The target is a thioredoxin family protein from Pseudomonadota. Its binding site combines helices, loops and part of a strand, and is approached here by a 67-residue minibinder.

Target sequence: MPTNPLQLTVYLRRYCHLCHDLLAKLQPYQQQFGLQISEIDIDTDPLLEERYGTLIPVLTDANGEEICHYFLDEAVFTAYLAKIR

Starting binder sequence: SREAELERLARSFGGDADEMVMDILAFLANDPSAKQRREFLKAIKRQYGLSDRQVRRLRRVVDAMAQ

Predicted starting complex, target first:
């Protein structure tokens, strides 16, 4: 099954300073690489809250694998971006 | 207050103390366990370039705030 490597997901909560900061740090990369970033509020789904509630914000790749959480890890993220070209 | 103590400690480290304090307060609002606090402080160390000693001092204040 094909996946879109430009499709990323951020699991977050409303009113979350860490979440806002991670999204802000993503914005230049989103513009430069044409990323499609879905924001998912974990409070809308109790399974997501259980899985991610103390880890937010969590950035995942197109396969649902974690790239980083809490802060944007630019070394890990730029390696991901280099891999998907 | 513990928040004021955190602010003074963060300011002593140099760099962007206000941002570090806001990050820590947002994290603590999630009611984290002791294990999660240790993981987060490793991330703070990397994000803000802290020494091991600075992280140990920060941990004492953060743990006290979590109680």
């Amino acid at each position: 099954m094909p996946t879109n490597p430009l499709q990323l997901t951020v699991y977050l909560r409303r009113y979350c300073h860490l979440c806002h900061d991670l999204l802000a740090k993503l914005q230049p990369y989103q513009q430069q690489f044409g990323l499609q970033i879905s924001e998912i509020d974990i409070d809308t789904d109790p399974l997501l809250e259980e899985r991610y509630g103390t880890l937010i914000p969590v950035l995942t790749d197109a396969n649902g694998e974690e790239i980083c959480h809490y802060f944007l890890d630019e070394a890990v993220f730029t390696a991901y971006l280099a891999k998907i070209r | 207050s513990r928040e004021a103590e955190l602010e003074r400690l963060a300011r002593s480290f140099g760099g962007d103390a206000d941002e570090m304090v806001m990050d820590i307060l947002a994290f603590l609002a999630n009611d984290p366990s002791a294990k999660q606090r240790r993981e987060f402080l490793k991330a703070i160390k990397r994000q803000y370039g802290l020494s091991d000693r600075q992280v140990r001092r920060l941990r004492r204040v953060v743990d006290a705030m979590a109680q």

On the target, Leu18, Tyr70 and Phe71 offer a hydrophobic surface, accompanied by the more polar Arg13, His17, Asp21, Thr54, His69 and Asp73. The binder meets this site with its second and third helices. All structures are computed, as is every verdict on whether a change helps, harms or preserves binding; nothing is measured. Each candidate is made from, and compared with, the working design, meaning the best one so far.

## Candidate F40A

F40A, in the binder's third helix, comes out behind in the prediction. Phe40 rests against the target's Leu18, Tyr70 and Phe71, and with alanine the model finds no reliable binding arrangement. Removing the ring probably leaves a gap over that hydrophobic surface. Phe40 stays.

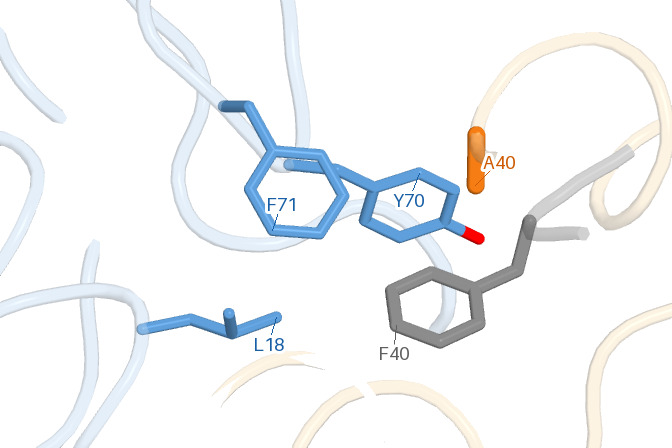
F40A beside target Leu18, Tyr70 and Phe71, with the old side chain in gray, the new one in orange and target residues in blue. Only one of the repeated predictions is pictured each time, with dashes for its possible hydrogen bonds; the text follows the consensus of the predictions, so the two can differ.

## Candidate D23L

With D23L, in the second helix, predicted affinity decreases. The binder's Asp23 hydrogen-bonds to target His17 and touches Leu18 and Phe71, though it lies near the similarly charged Asp21. Leucine removes the binder's charge here, yet the complex becomes uncertain, suggesting that aspartate's polarity or shape outweighs any repulsion. The change is dropped.

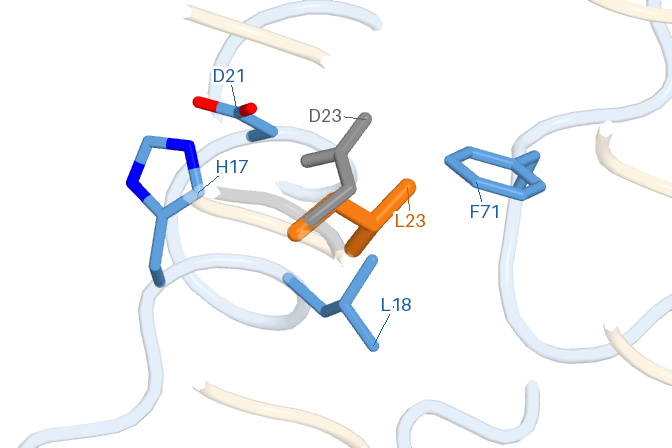
D23L laid onto the earlier design's pose, with target His17, Leu18, Asp21 and Phe71.

## Candidate F40D

The predicted effect of F40D is strongly negative. A short, charged side chain replaces the ring that meets target Leu18, Tyr70 and Phe71, and the binder can no longer be placed with confidence. The cost of burying a carboxylate plausibly adds to the lost packing. The starting sequence remains the working design.

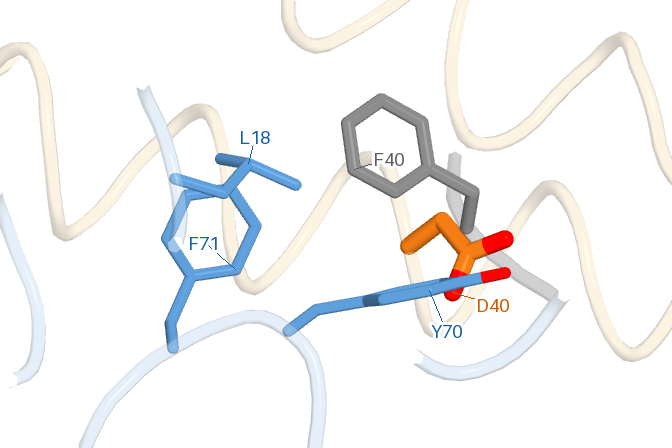
F40D with target Leu18, Tyr70 and Phe71.

## Candidate A43V

A43V, in the third helix, makes the design less likely to bind, by the model. The binder's Ala43 lies against target Phe71, while the valine variant yields no dependable pose. There may be too little room for a branched side chain, and valine also suits helices less well. Alanine is retained.

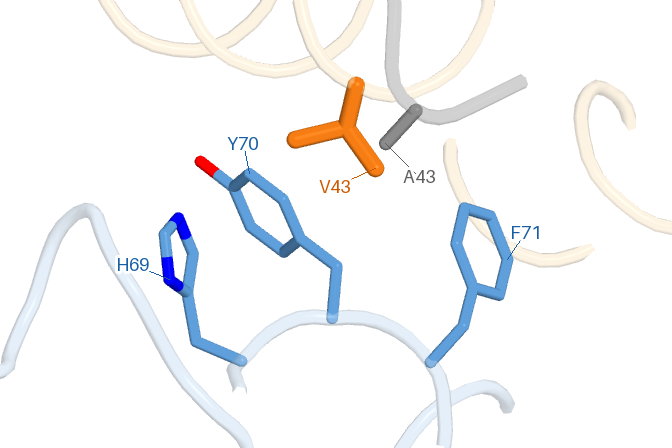
A43V near target His69, Tyr70 and Phe71.

## Candidate E19N

E19N, in the second helix, comes out ahead in the prediction. The binder's Glu19 hydrogen-bonds to target His17 but brings negative charge close to target Asp21. Neutral asparagine bonds to both, apparently turning a repulsion into an attraction, although binder Asp23 loses its own bond to His17. E19N enters the working design.

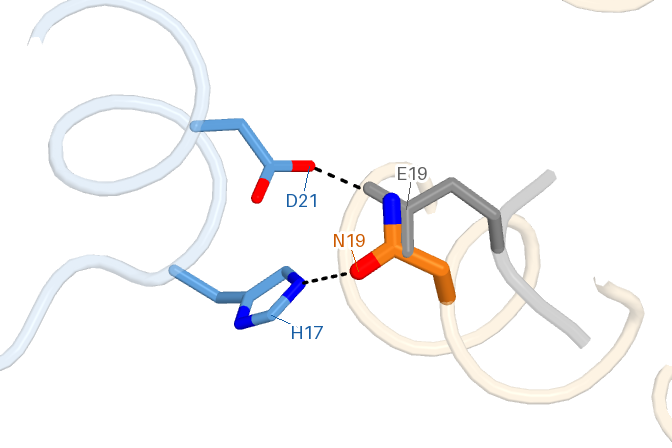
E19N with target His17 and Asp21.

## Candidate N19S

Predicted affinity decreases sharply with N19S. Where the binder's Asn19 links target His17 and Asp21, serine leaves the pose unresolved. Its hydroxyl can form hydrogen bonds, but the side chain may be too short to reach both partners. Asn19 is kept.

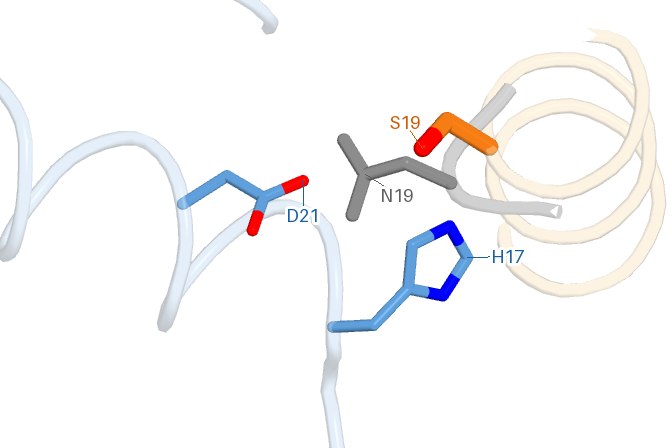
N19S beside target His17 and Asp21.

## Candidate Q47N

Q47N, in the third helix, has a positive predicted effect. Both glutamine and asparagine lean on target Phe71, so the contacts do not explain the gain. The shorter amide might give up less freedom of movement on binding. The working design now carries E19N and Q47N.

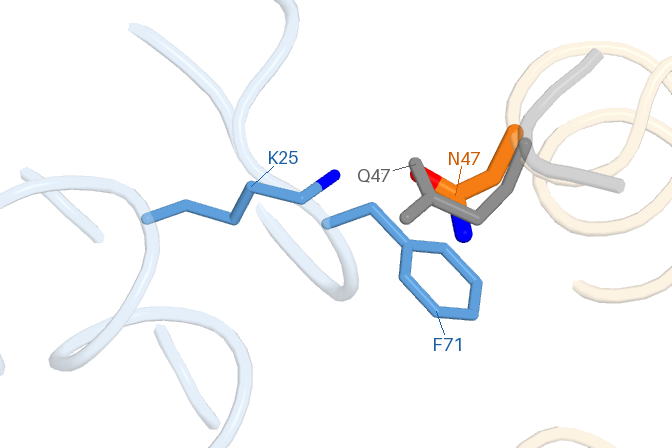
Q47N with target Lys25 and Phe71.

## Candidate N19Y

With N19Y, the design is far less likely to bind, by the model. The compact amide bonded to target His17 and Asp21 gives way to a large ring, and no trustworthy complex emerges. Tyrosine probably cannot position its hydroxyl to serve the same partners. The change is set aside.

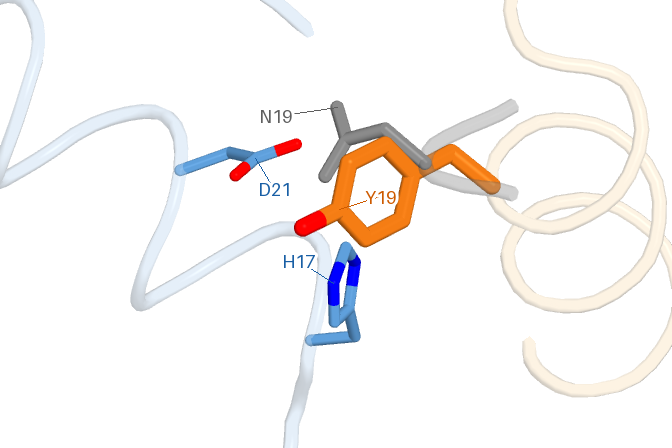
N19Y near target His17 and Asp21.

## Candidate N19F

N19F falls far behind in the prediction. Phenylalanine presses against target His17 but cannot make asparagine's hydrogen bonds to His17 and Asp21, and the binder shifts. Its Asp23 now touches target His17 and bonds to the backbone of His17 and Leu18, moving away from Asp21 and Phe71. Binder Met22 also loses contact with His17. The new contacts seem a poor exchange for the old, and Asn19 stays.

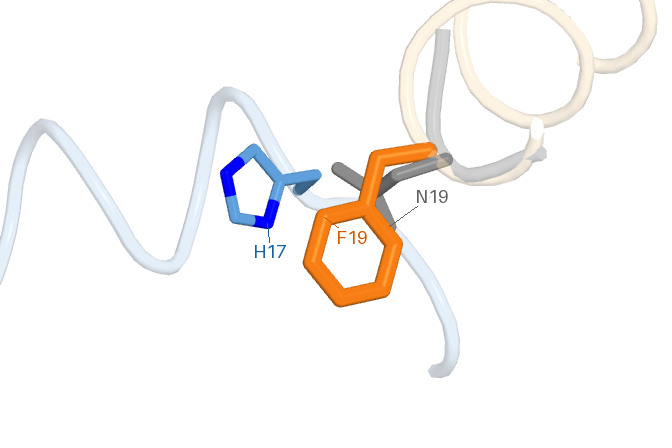
N19F with target His17, the old binder laid onto the new pose.

## Candidate I24V

With I24V, in the second helix, predicted affinity increases. Neither side chain makes a consistent contact with the target, but elsewhere binder Arg46 comes to rest against target Asp73. The effect is presumably indirect, perhaps a small adjustment in how the binder's helices sit together. I24V joins E19N and Q47N in the working design.

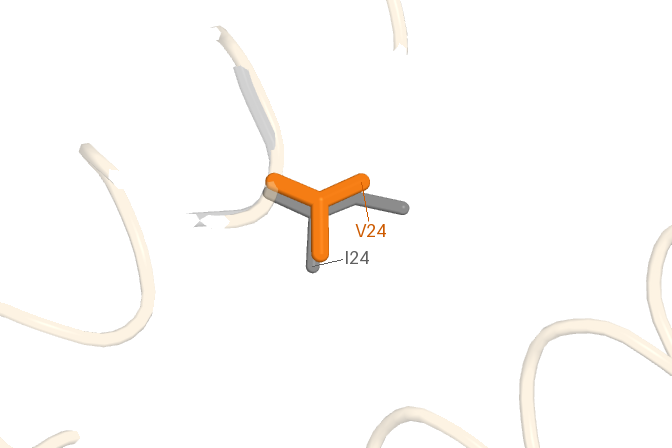
I24V, with no target residue close enough to be drawn.

## Candidate M22Y

For M22Y, in the second helix, the predicted effect is large and negative. Tyrosine touches target His17 as methionine does, but binder Ala26 parts from His17 and binder Asn30 from target Ile56, contacts the working design has by now acquired. The rigid ring may prop this helix away from the site. Met22 is retained.

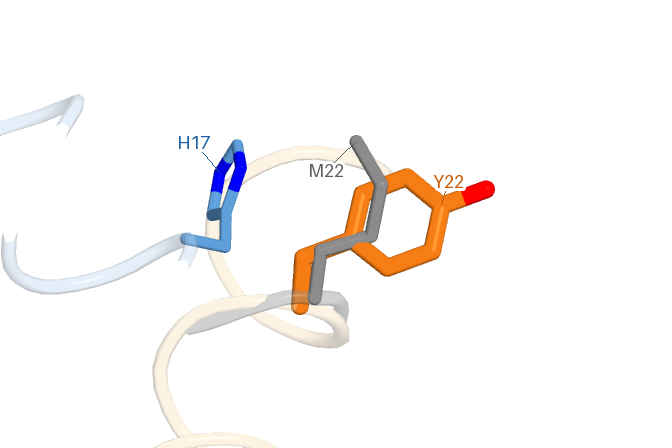
M22Y beside target His17.

## Candidate F40Q

F40Q decreases predicted affinity greatly. Without the binder's ring against target Leu18, Tyr70 and Phe71, the model again settles on no convincing pose. Glutamine is neutral and longer than alanine or aspartate, so the results together suggest a need for hydrophobic bulk. The working design keeps Phe40.

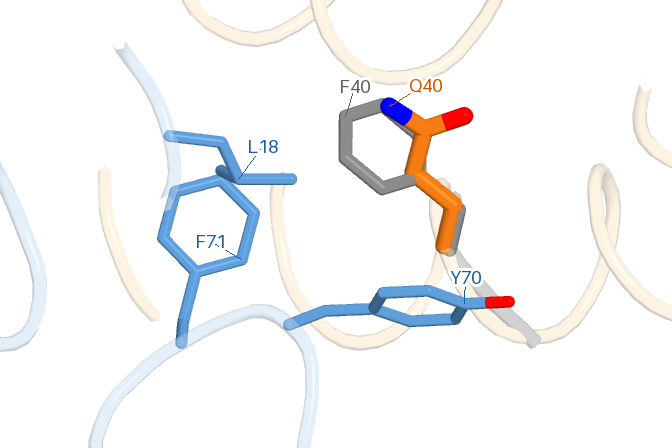
F40Q laid onto the earlier design's pose, with target Leu18, Tyr70 and Phe71.

## Candidate N30D

N30D, in the second helix, comes out far behind in the prediction. The binder's Asn30 hydrogen-bonds to target Arg13 and touches Ile56. Aspartate forms a salt bridge with Arg13 but loses the Ile56 contact. The charge pair may not repay the lost packing and the cost of stripping water from a carboxylate. Asn30 stays.

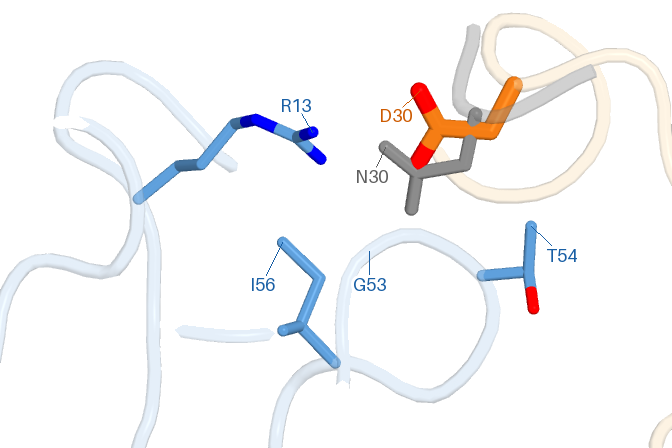
N30D with target Arg13, Gly53, Thr54 and Ile56.

## Candidate Q36V

The model rates Q36V, in the third helix, less likely to bind. The binder's Gln36 both touches and hydrogen-bonds to target Thr54, whereas valine only touches it. Binder Ala43 gains contact with target Tyr70, while binder Asn30 separates from target Ile56. The missing hydrogen bond is a likely contributor, and the change is not kept.

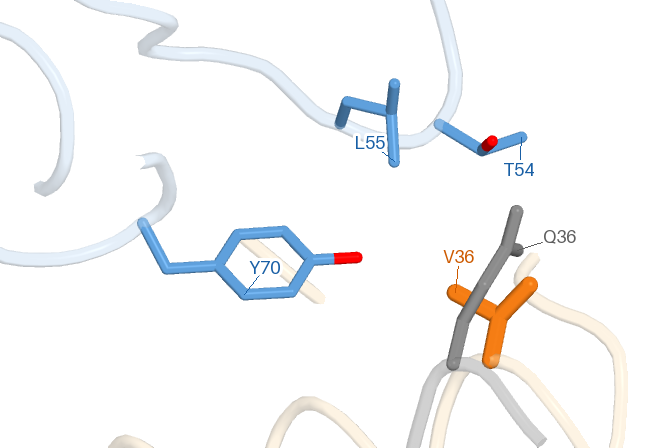
Q36V near target Thr54, Leu55 and Tyr70.

## Candidate A26L

A26L, in the second helix, brings a steep decrease in predicted affinity. The binder's Ala26 tucks against target His17 and Leu18, and with leucine the model is unsure where the binder sits. A space that fits a methyl group is probably too tight for the larger side chain. The working design keeps Ala26.

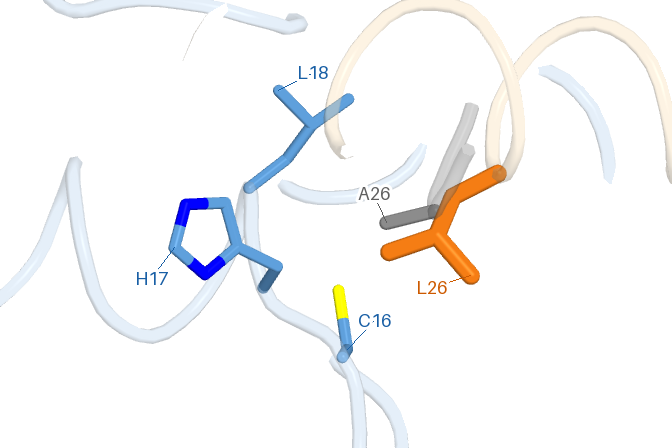
A26L beside target Cys16, His17 and Leu18.

## Candidate I44V

I44V, in the third helix, has a negative predicted effect. Like isoleucine, valine reaches target Phe71, but binder Asn30 loses its packing against target Ile56, as does binder Arg46 against target Asp73. Isoleucine's extra carbon may help seat the binder across the whole site. Ile44 remains.

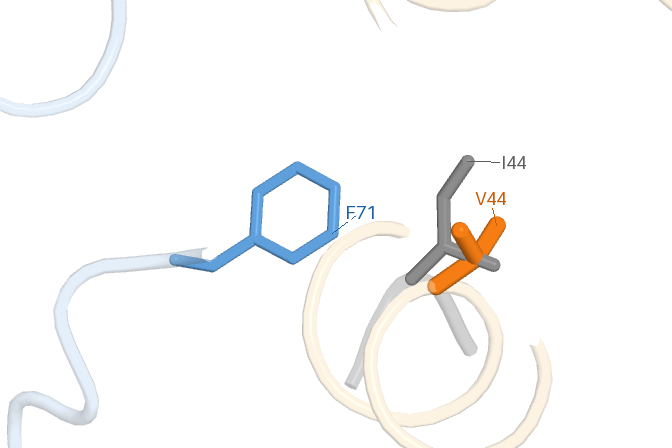
I44V with target Phe71.

## The final design

The best design of the series carries E19N, I24V and Q47N. It comes out far ahead of the starting design in the prediction, and its interface is modelled with confidence.

Final binder sequence: SREAELERLARSFGGDADNMVMDVLAFLANDPSAKQRREFLKAIKRNYGLSDRQVRRLRRVVDAMAQ

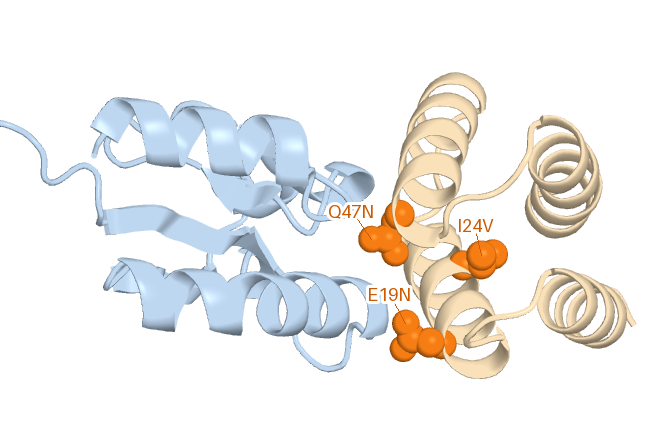
The whole final complex, with the target in pale blue, the binder in pale orange and the side chains changed by E19N, I24V and Q47N as orange spheres.

## What this target wants from a binder

The predictions favor a large hydrophobic side chain at binder position 40, where phenylalanine covers target Leu18, Tyr70 and Phe71 and the small, polar and charged replacements all fall behind. Around target Phe71, they prefer alanine to valine at binder position 43, isoleucine to valine at 44, and asparagine to glutamine at 47. Binder Phe27 and Tyr48 add packing, and Arg46 forms a salt bridge with target Asp73, though no candidate tests these three.

At the polar parts of the site, the model favors neutral amides on the binder: Asn19 for target His17 and Asp21, Asn30 for target Arg13, and Gln36 for target Thr54. Acidic side chains fare worse at binder positions 19 and 30, even when a salt bridge forms, although aspartate does better than leucine at 23.

Near target His17, the predictions argue against aromatic rings at binder positions 19 and 22, the shorter serine at 19, and added bulk at 26. They favor a flexible Met22 and a small Ala26, with Val24 apparently helping from outside the interface.